# A Nanobody on the Strands of a DUF3244 Domain

A leucine is the landmark of this site on a DUF3244 domain-containing protein from Geobacter. Glycines, a serine and a lysine occupy the strands around it, with loops at the margins. The binder is a nanobody of 112 residues. All structures and binding effects described here come from computation, and none has been measured in a laboratory.

Target sequence: MNTWIKWLPVFLLTIGLATGQAAMAATAWVSVPSTPDISGKVTITGGNLATGSQVTVQIVDPNGTATRQVETADNSGAIRVEFLPGMPGGYLVTVIDQGGNEIGKGSFGYSK

Starting nanobody: EVQLVESGGGLVQAGGSLRLSCVASGIGASLKRMAWYRQPPGNERDWVATISEDFTVYADSVKGRFTVSRDNAKNTLYLQMNSLEPEDTATYYCWDVGRKIWGQGTLVTVSS

The predicted pose of the binder on its target:
């Protein structure tokens, strides 16, 4: 949700900082390794999320098929998703907040 | 319907360079998410590289030697292959991920 709140002057005195702080708080990050590790896994991480908030991790496989997985940020504001790619090719990762906004994205390649 | 046609294959000596093209034609042709694959003689088709609007990823065996690019005005995908080795000998195919269509392939032979 990228809606900016424009309210009456009295309301703005009480909410204006919250609107700006909410937009500035969208400094969450996502990290996607470019290749699987030695065990064949890709570990997708993210941080600076609100504790307990949910995000959707979308992975598009080499055939264009999307899978989606909901993850909940832990007490440190972090997420961690392990993915085992099944087919060789390029994968696209997008992490989306509850409002439908992209938090981050990345890609990895898997070669047999 | 959209069709993909590869070209630019041929015989090249080891250490040489070659540039392949893949032209998308037909009503509604456009390039979005595209990939290069190759099939060495007597072997399975291997992933080479994937390009999307935001990302390009390469198989480990070609990183630093191959570069994927595209010219959207010409609906053409390119594969620049440098420092070619005999192991790069294969029929090269382009793949349209969204439409799930292959080109017919172009043969690259790298001699020692």

Residues are numbered sequentially along each chain, without an antibody numbering scheme. Each design is made from, and compared with, the best one so far, called the parent.

## CDR2 and the strand surface

The first design changes Thr50 to Val in the binder's CDR2, where the threonine only grazes the target's Gly90. With this substitution, binding is predicted to be greatly reduced. No reliable bound arrangement emerges. Valine matches threonine in shape but lacks its hydroxyl, which may matter, although so faint a contact does not explain the loss.

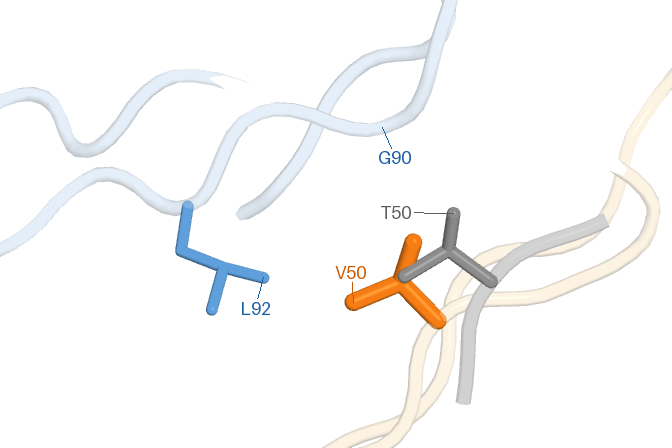
Thr50 to Val near the target's Gly90 and Leu92, with the old side chain gray, the new one orange and target residues blue. Only one of the repeated predictions is pictured each time, with dashes for its possible hydrogen bonds; the description keeps to bonds found in a majority of the models.

The binder's Phe55, also in CDR2, rests on the target's Leu92, Lys105, Gly106 and Ser107. The design bearing Phe55 to Arg is predicted to engage the target far more tightly than the parent, and takes its place. Arginine still lies against Leu92 and Lys105, and adds hydrogen bonds to the target's Thr94 and the backbone of Val93 and Gly106. These bonds, which a phenyl ring cannot make, probably outweigh the loss of the binder's Arg33 bond to the target's Gly90 and its Trp47 contact with the target's Pro88.

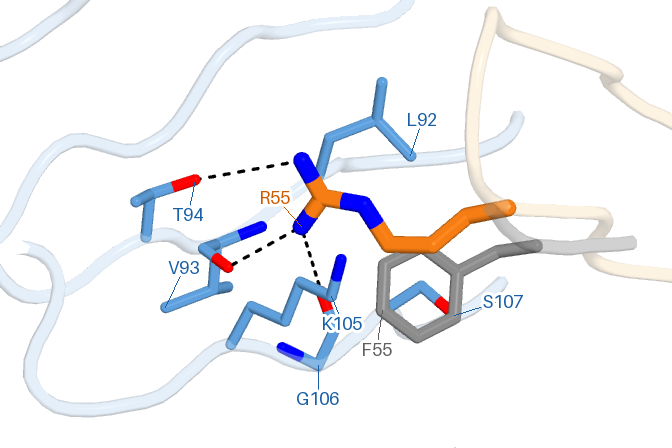
Phe55 to Arg among the target's Leu92, Val93, Thr94 and Lys105 to Ser107.

Two CDR2 substitutions come next: Arg55 to Trp, replacing that hydrogen-bonding side chain, and Ala59 to Gln, where alanine brushes the target's Ser111. The computed outcome is a strongly destabilized complex. Gln59 settles against Ser111, while Trp55 retains only the target's Leu92. The missing hydrogen bonds are a plausible cause, but the two effects cannot be separated.

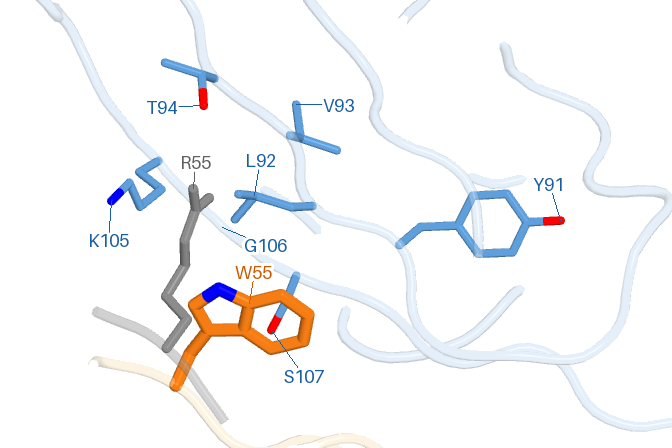
Arg55 to Trp beside the target's Tyr91 to Thr94 and Lys105 to Ser107.

## Around the target's Leu92 and Lys105

In CDR1, the binder's Arg33 leans on the target's Leu92. With Arg33 to Ile applied, predicted binding is enhanced, and this design becomes the parent. Isoleucine touches the same leucine, so the contacts alone do not account for the gain. A shorter, uncharged side chain may be easier to accommodate beside this nonpolar residue.

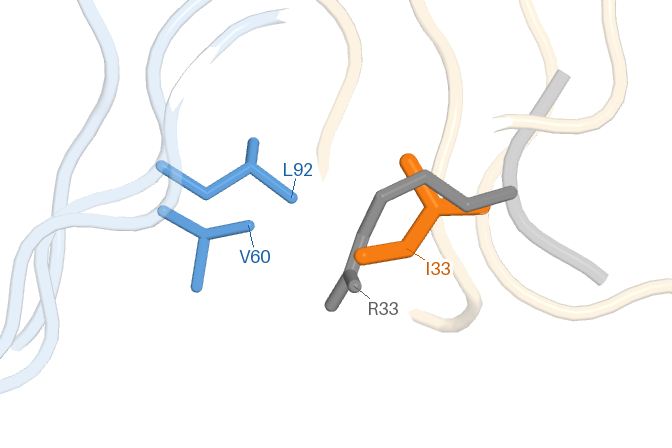
Arg33 to Ile near the target's Val60 and Leu92.

Asp54 of CDR2 lies against the target's Lys105 and forms a salt bridge with it, though it is also near the like charge of Glu102. The binder bearing Asp54 to Ala is expected to hold the target less tightly than the parent. Alanine scarcely reaches Lys105. Losing the salt bridge apparently costs more than relief from Glu102 returns.

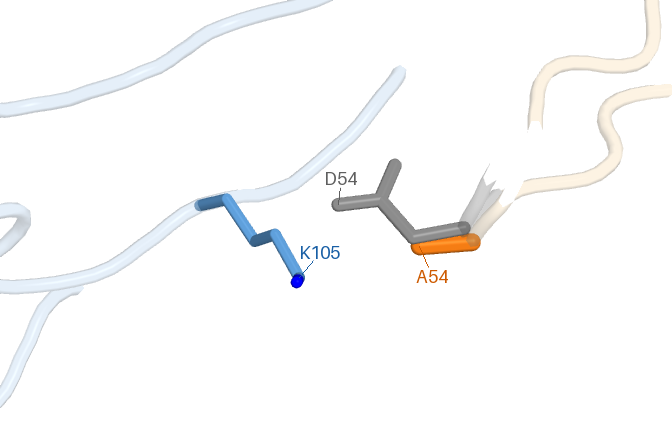
Asp54 to Ala opposite the target's Lys105.

## The middle of CDR2 and the CDR3 margin

The next design changes Arg55 to Ser. In this parent, the arginine lies along the target's Leu92, Lys105 and Gly106 and bonds to Val93, Thr94 and Gly106. The substitution destabilizes the modelled complex. Serine bonds to the target's Ser107 instead, and the binder's Trp47, Thr50 and Ser52 gain contacts with the target's Tyr110, Gly90 and Leu92, respectively. Serine is probably too short to bridge the strands as arginine does.

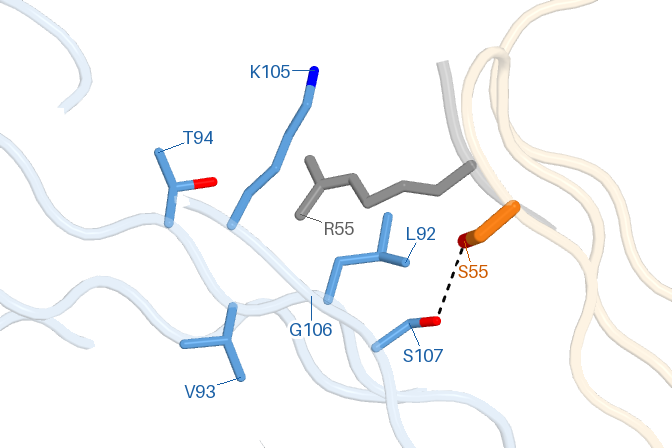
Arg55 to Ser with the target's Leu92 to Thr94 and Lys105 to Ser107.

Arg55 to Ser is then combined with Val97 to Phe in CDR3, where valine skims the target's loop from Asp61 to Gly64. With both applied, predicted binding falls steeply. Ser55 again bonds to the target's Ser107 and Phe97 meets its Pro62, but the binder's Lys100 loses its bond to the target's Asn63 backbone. Since serine alone costs less, the ring seems to add a penalty, perhaps by crowding the loop.

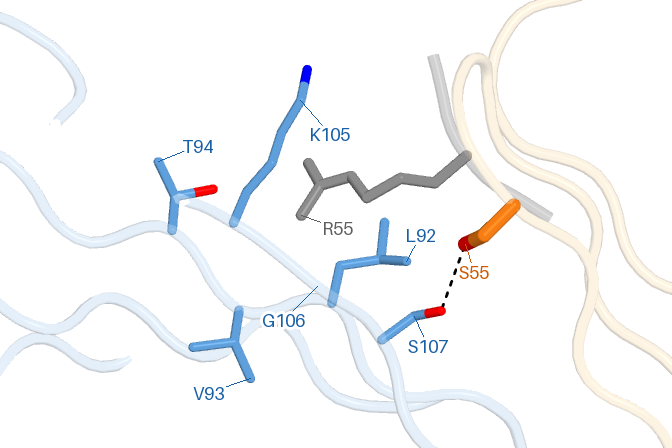
Arg55 to Ser, in the design that also carries Phe97, beside the target's Leu92 to Thr94 and Lys105 to Ser107.

Arg55 to Pro exchanges the strand-bridging side chain for a small, rigid ring. This binder is predicted to engage the target less tightly than the parent. Pro55 bonds through its backbone to the target's Ser107, and the binder's Trp47, Thr50 and Ser52 gain contacts, but its Asp54 salt bridge and Lys100 hydrogen bond disappear. Proline cannot donate hydrogen bonds and may also reshape CDR2.

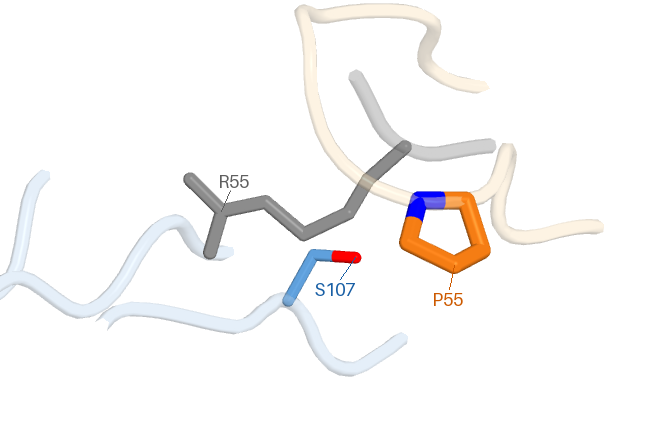
Arg55 to Pro near the target's Ser107, with the old binder laid onto the new pose.

Elsewhere in CDR2, Ser52 lightly touches the target's Leu92, and Val57 rests on its Ser107 and Phe108. The computed outcome of Ser52 to Thr with Val57 to Thr is a much less stable complex. Yet Thr52 sits more closely on Leu92, and Thr57 keeps its neighbors while bonding to the target's Gly109 backbone. The contacts do not explain the result, and neither substitution can be singled out.

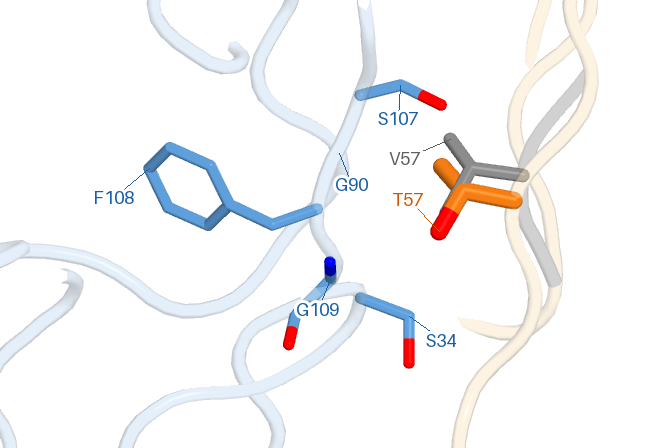
Val57 to Thr among the target's Ser34, Gly90 and Ser107 to Gly109.

Arg55 to Thr puts a short, branched side chain where arginine spans the target's Leu92 and Lys105 strands. With it, binding is expected to be sharply reduced. Threonine, like serine, bonds to the target's Ser107 and lacks arginine's reach. That probably explains part of the loss, though not why it exceeds serine's.

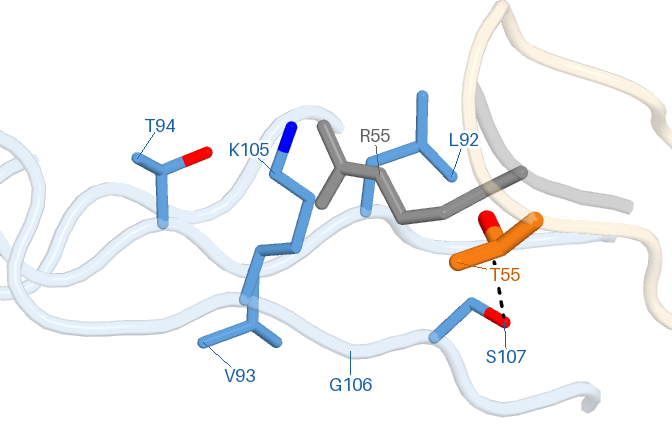
Arg55 to Thr facing the target's Leu92 to Thr94 and Lys105 to Ser107.

Val97 to Ala trims the CDR3 residue that skims the target's Asp61 to Gly64. This binder is predicted to engage the target about as tightly as the parent, which is retained. Alanine nestles against the target's Asn63, while the binder's Arg55 loses its packing on the target's Gly106. Valine's extra methyl groups seem to contribute little here.

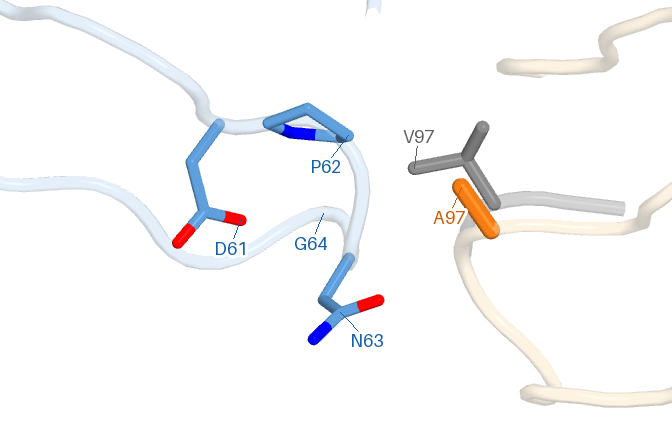
Val97 to Ala beside the target's Asp61, Pro62, Asn63 and Gly64.

## Along the target's Ser107 strand

Val57 to Trp enlarges the binder residue on the target's Ser107 and Phe108. It comes with Trp95 to Arg in CDR3, where tryptophan bonds to the target's Pro62 backbone. The predicted outcome is severe destabilization. The model finds no dependable pose. Excess bulk at 57, removal of the ring at 95, or both could be responsible.

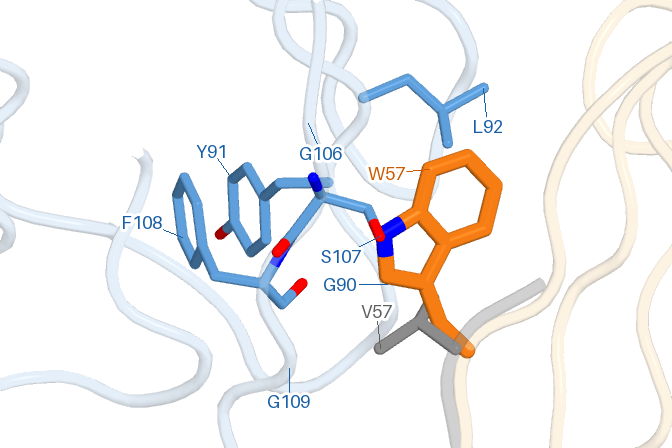
Val57 to Trp near the target's Gly90 to Leu92 and Gly106 to Gly109, with the variant laid onto the earlier design's pose.

The next design pairs Ile33 to Asn, on the target's Leu92, with Val57 to Leu, on its Ser107 and Phe108. With these applied, modelled binding is enhanced, and both pass into the new parent. Asn33 stays on Leu92, while Leu57 extends to the target's Gly109. The binder's Trp47 and Thr50 gain contacts with the target's Tyr110 and Gly90. Its Ser52 now bonds to Ser107, as does Asp54, which leaves Lys105. CDR2 may fit this strand better, but neither substitution can claim the credit alone.

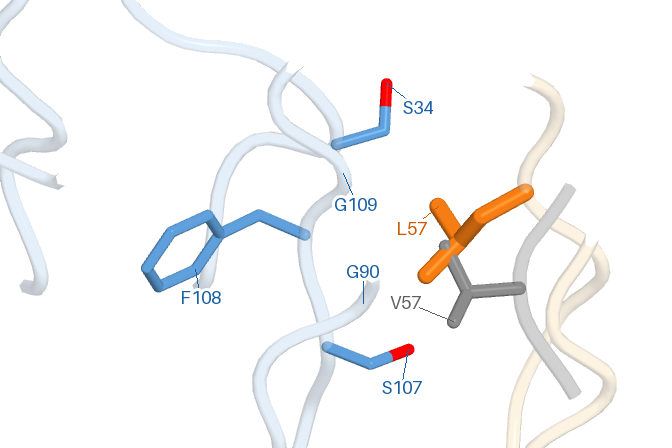
Val57 to Leu with the target's Ser34, Gly90 and Ser107 to Gly109.

The binder's Asp54 now touches the target's Gly106 and bonds to the side chain and backbone of Ser107, while Leu57 covers Ser107 to Gly109. The design bearing Asp54 to Ser and Leu57 to Glu is expected to bind far less tightly than the parent. No convincing pose is found. The pair removes one carboxylate from its hydrogen-bond partners and puts another on an uncharged patch, and either could be costly.

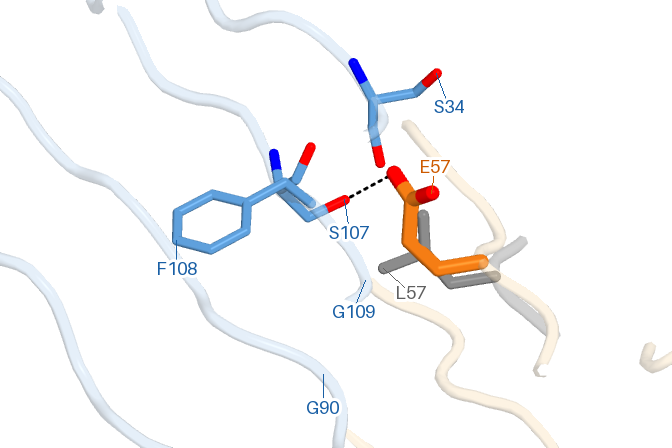
Leu57 to Glu near the target's Ser34, Gly90 and Ser107 to Gly109.

Asn33 to Leu and Val97 to Ile alter two binder residues that both rest on the target's Leu92 in this parent. Together they greatly destabilize the predicted complex. The pose shifts, leaving Leu33 with only a glancing hold on the target's Gly64 and Leu92, and Ile97 on its Asn63. The binder's Asp54 regains its salt bridge, but Trp47, Thr50 and Ser52 lose their recent contacts. Added bulk may lever the binder out of position.

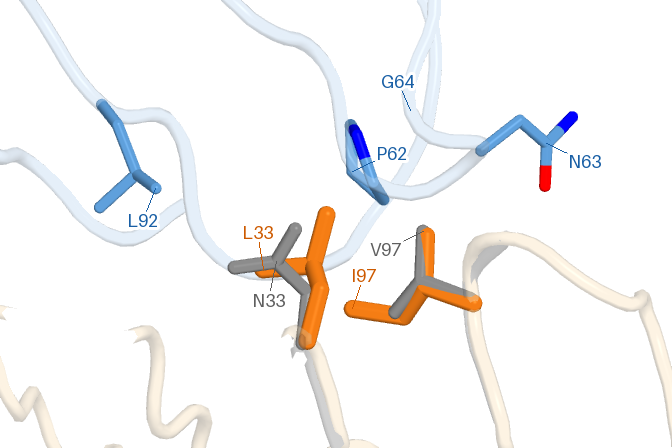
Asn33 to Leu and Val97 to Ile near the target's Pro62 to Gly64 and Leu92, with the old binder laid onto the new pose.

Ser52 to Arg replaces the CDR2 hydroxyl that bonds to the target's Ser107. With this substitution, computed binding is drastically reduced. No trustworthy pose remains. Arginine probably finds too little room, and would bring a positive charge toward the target's Lys105.

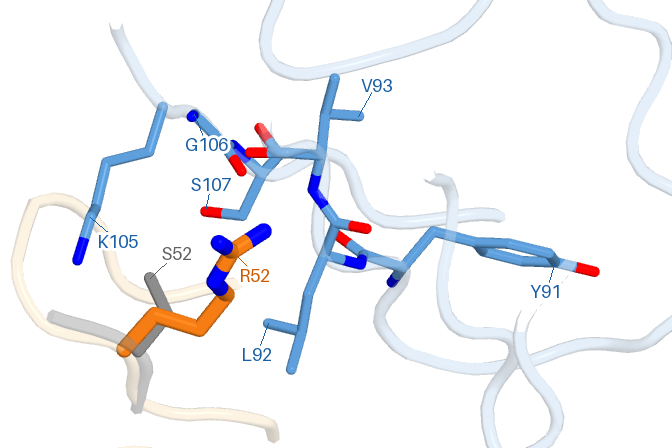
Ser52 to Arg near the target's Tyr91 to Val93 and Lys105 to Ser107, with the variant laid onto the earlier design's pose.

## The whole interface

The best design carries Asn33, Arg55 and Leu57. It has a confidently modelled interface and is predicted to bind far better than the starting nanobody.

Final sequence: EVQLVESGGGLVQAGGSLRLSCVASGIGASLKNMAWYRQPPGNERDWVATISEDRTLYADSVKGRFTVSRDNAKNTLYLQMNSLEPEDTATYYCWDVGRKIWGQGTLVTVSS

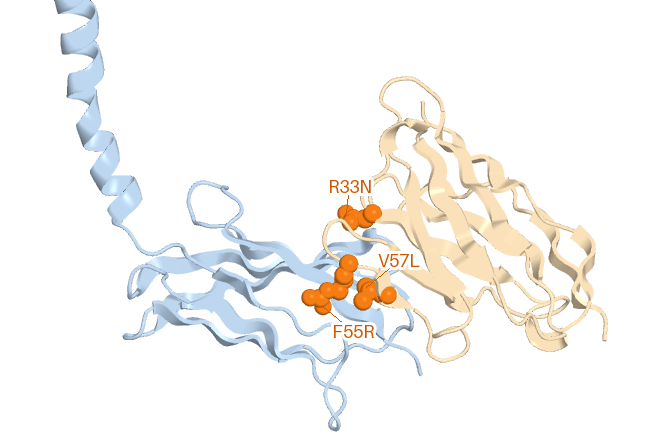
The final complex, with the target pale blue, the binder pale orange and side chains that differ from the start as orange spheres.

The predictions favor a polar CDR2 along the target's Lys105 to Ser107, with a small Ser52 and an acidic Asp54 bonding to Ser107, and Glu53 pairing with Lys105. Position 55 favors the long hydrogen-bond donor arginine over every alternative tried, even though its partners change: it ends up bonding to the backbone of the target's Val32 and Ser107.

Around this core, the models favor a medium aliphatic residue at binder position 57, with Thr50 and the framework's Trp47 over the target's glycines. Against the target's Leu92, a compact, uncharged residue suits position 33. Valine or alanine serves at 97, while Trp95 holds the target's Pro62 loop.

The predictions argue against valine at 50, arginine at 52, alanine at 54, short or aromatic residues at 55, and probably added bulk at 97. Polar, charged or very large residues at 57 also fare poorly, though each appears only alongside another substitution.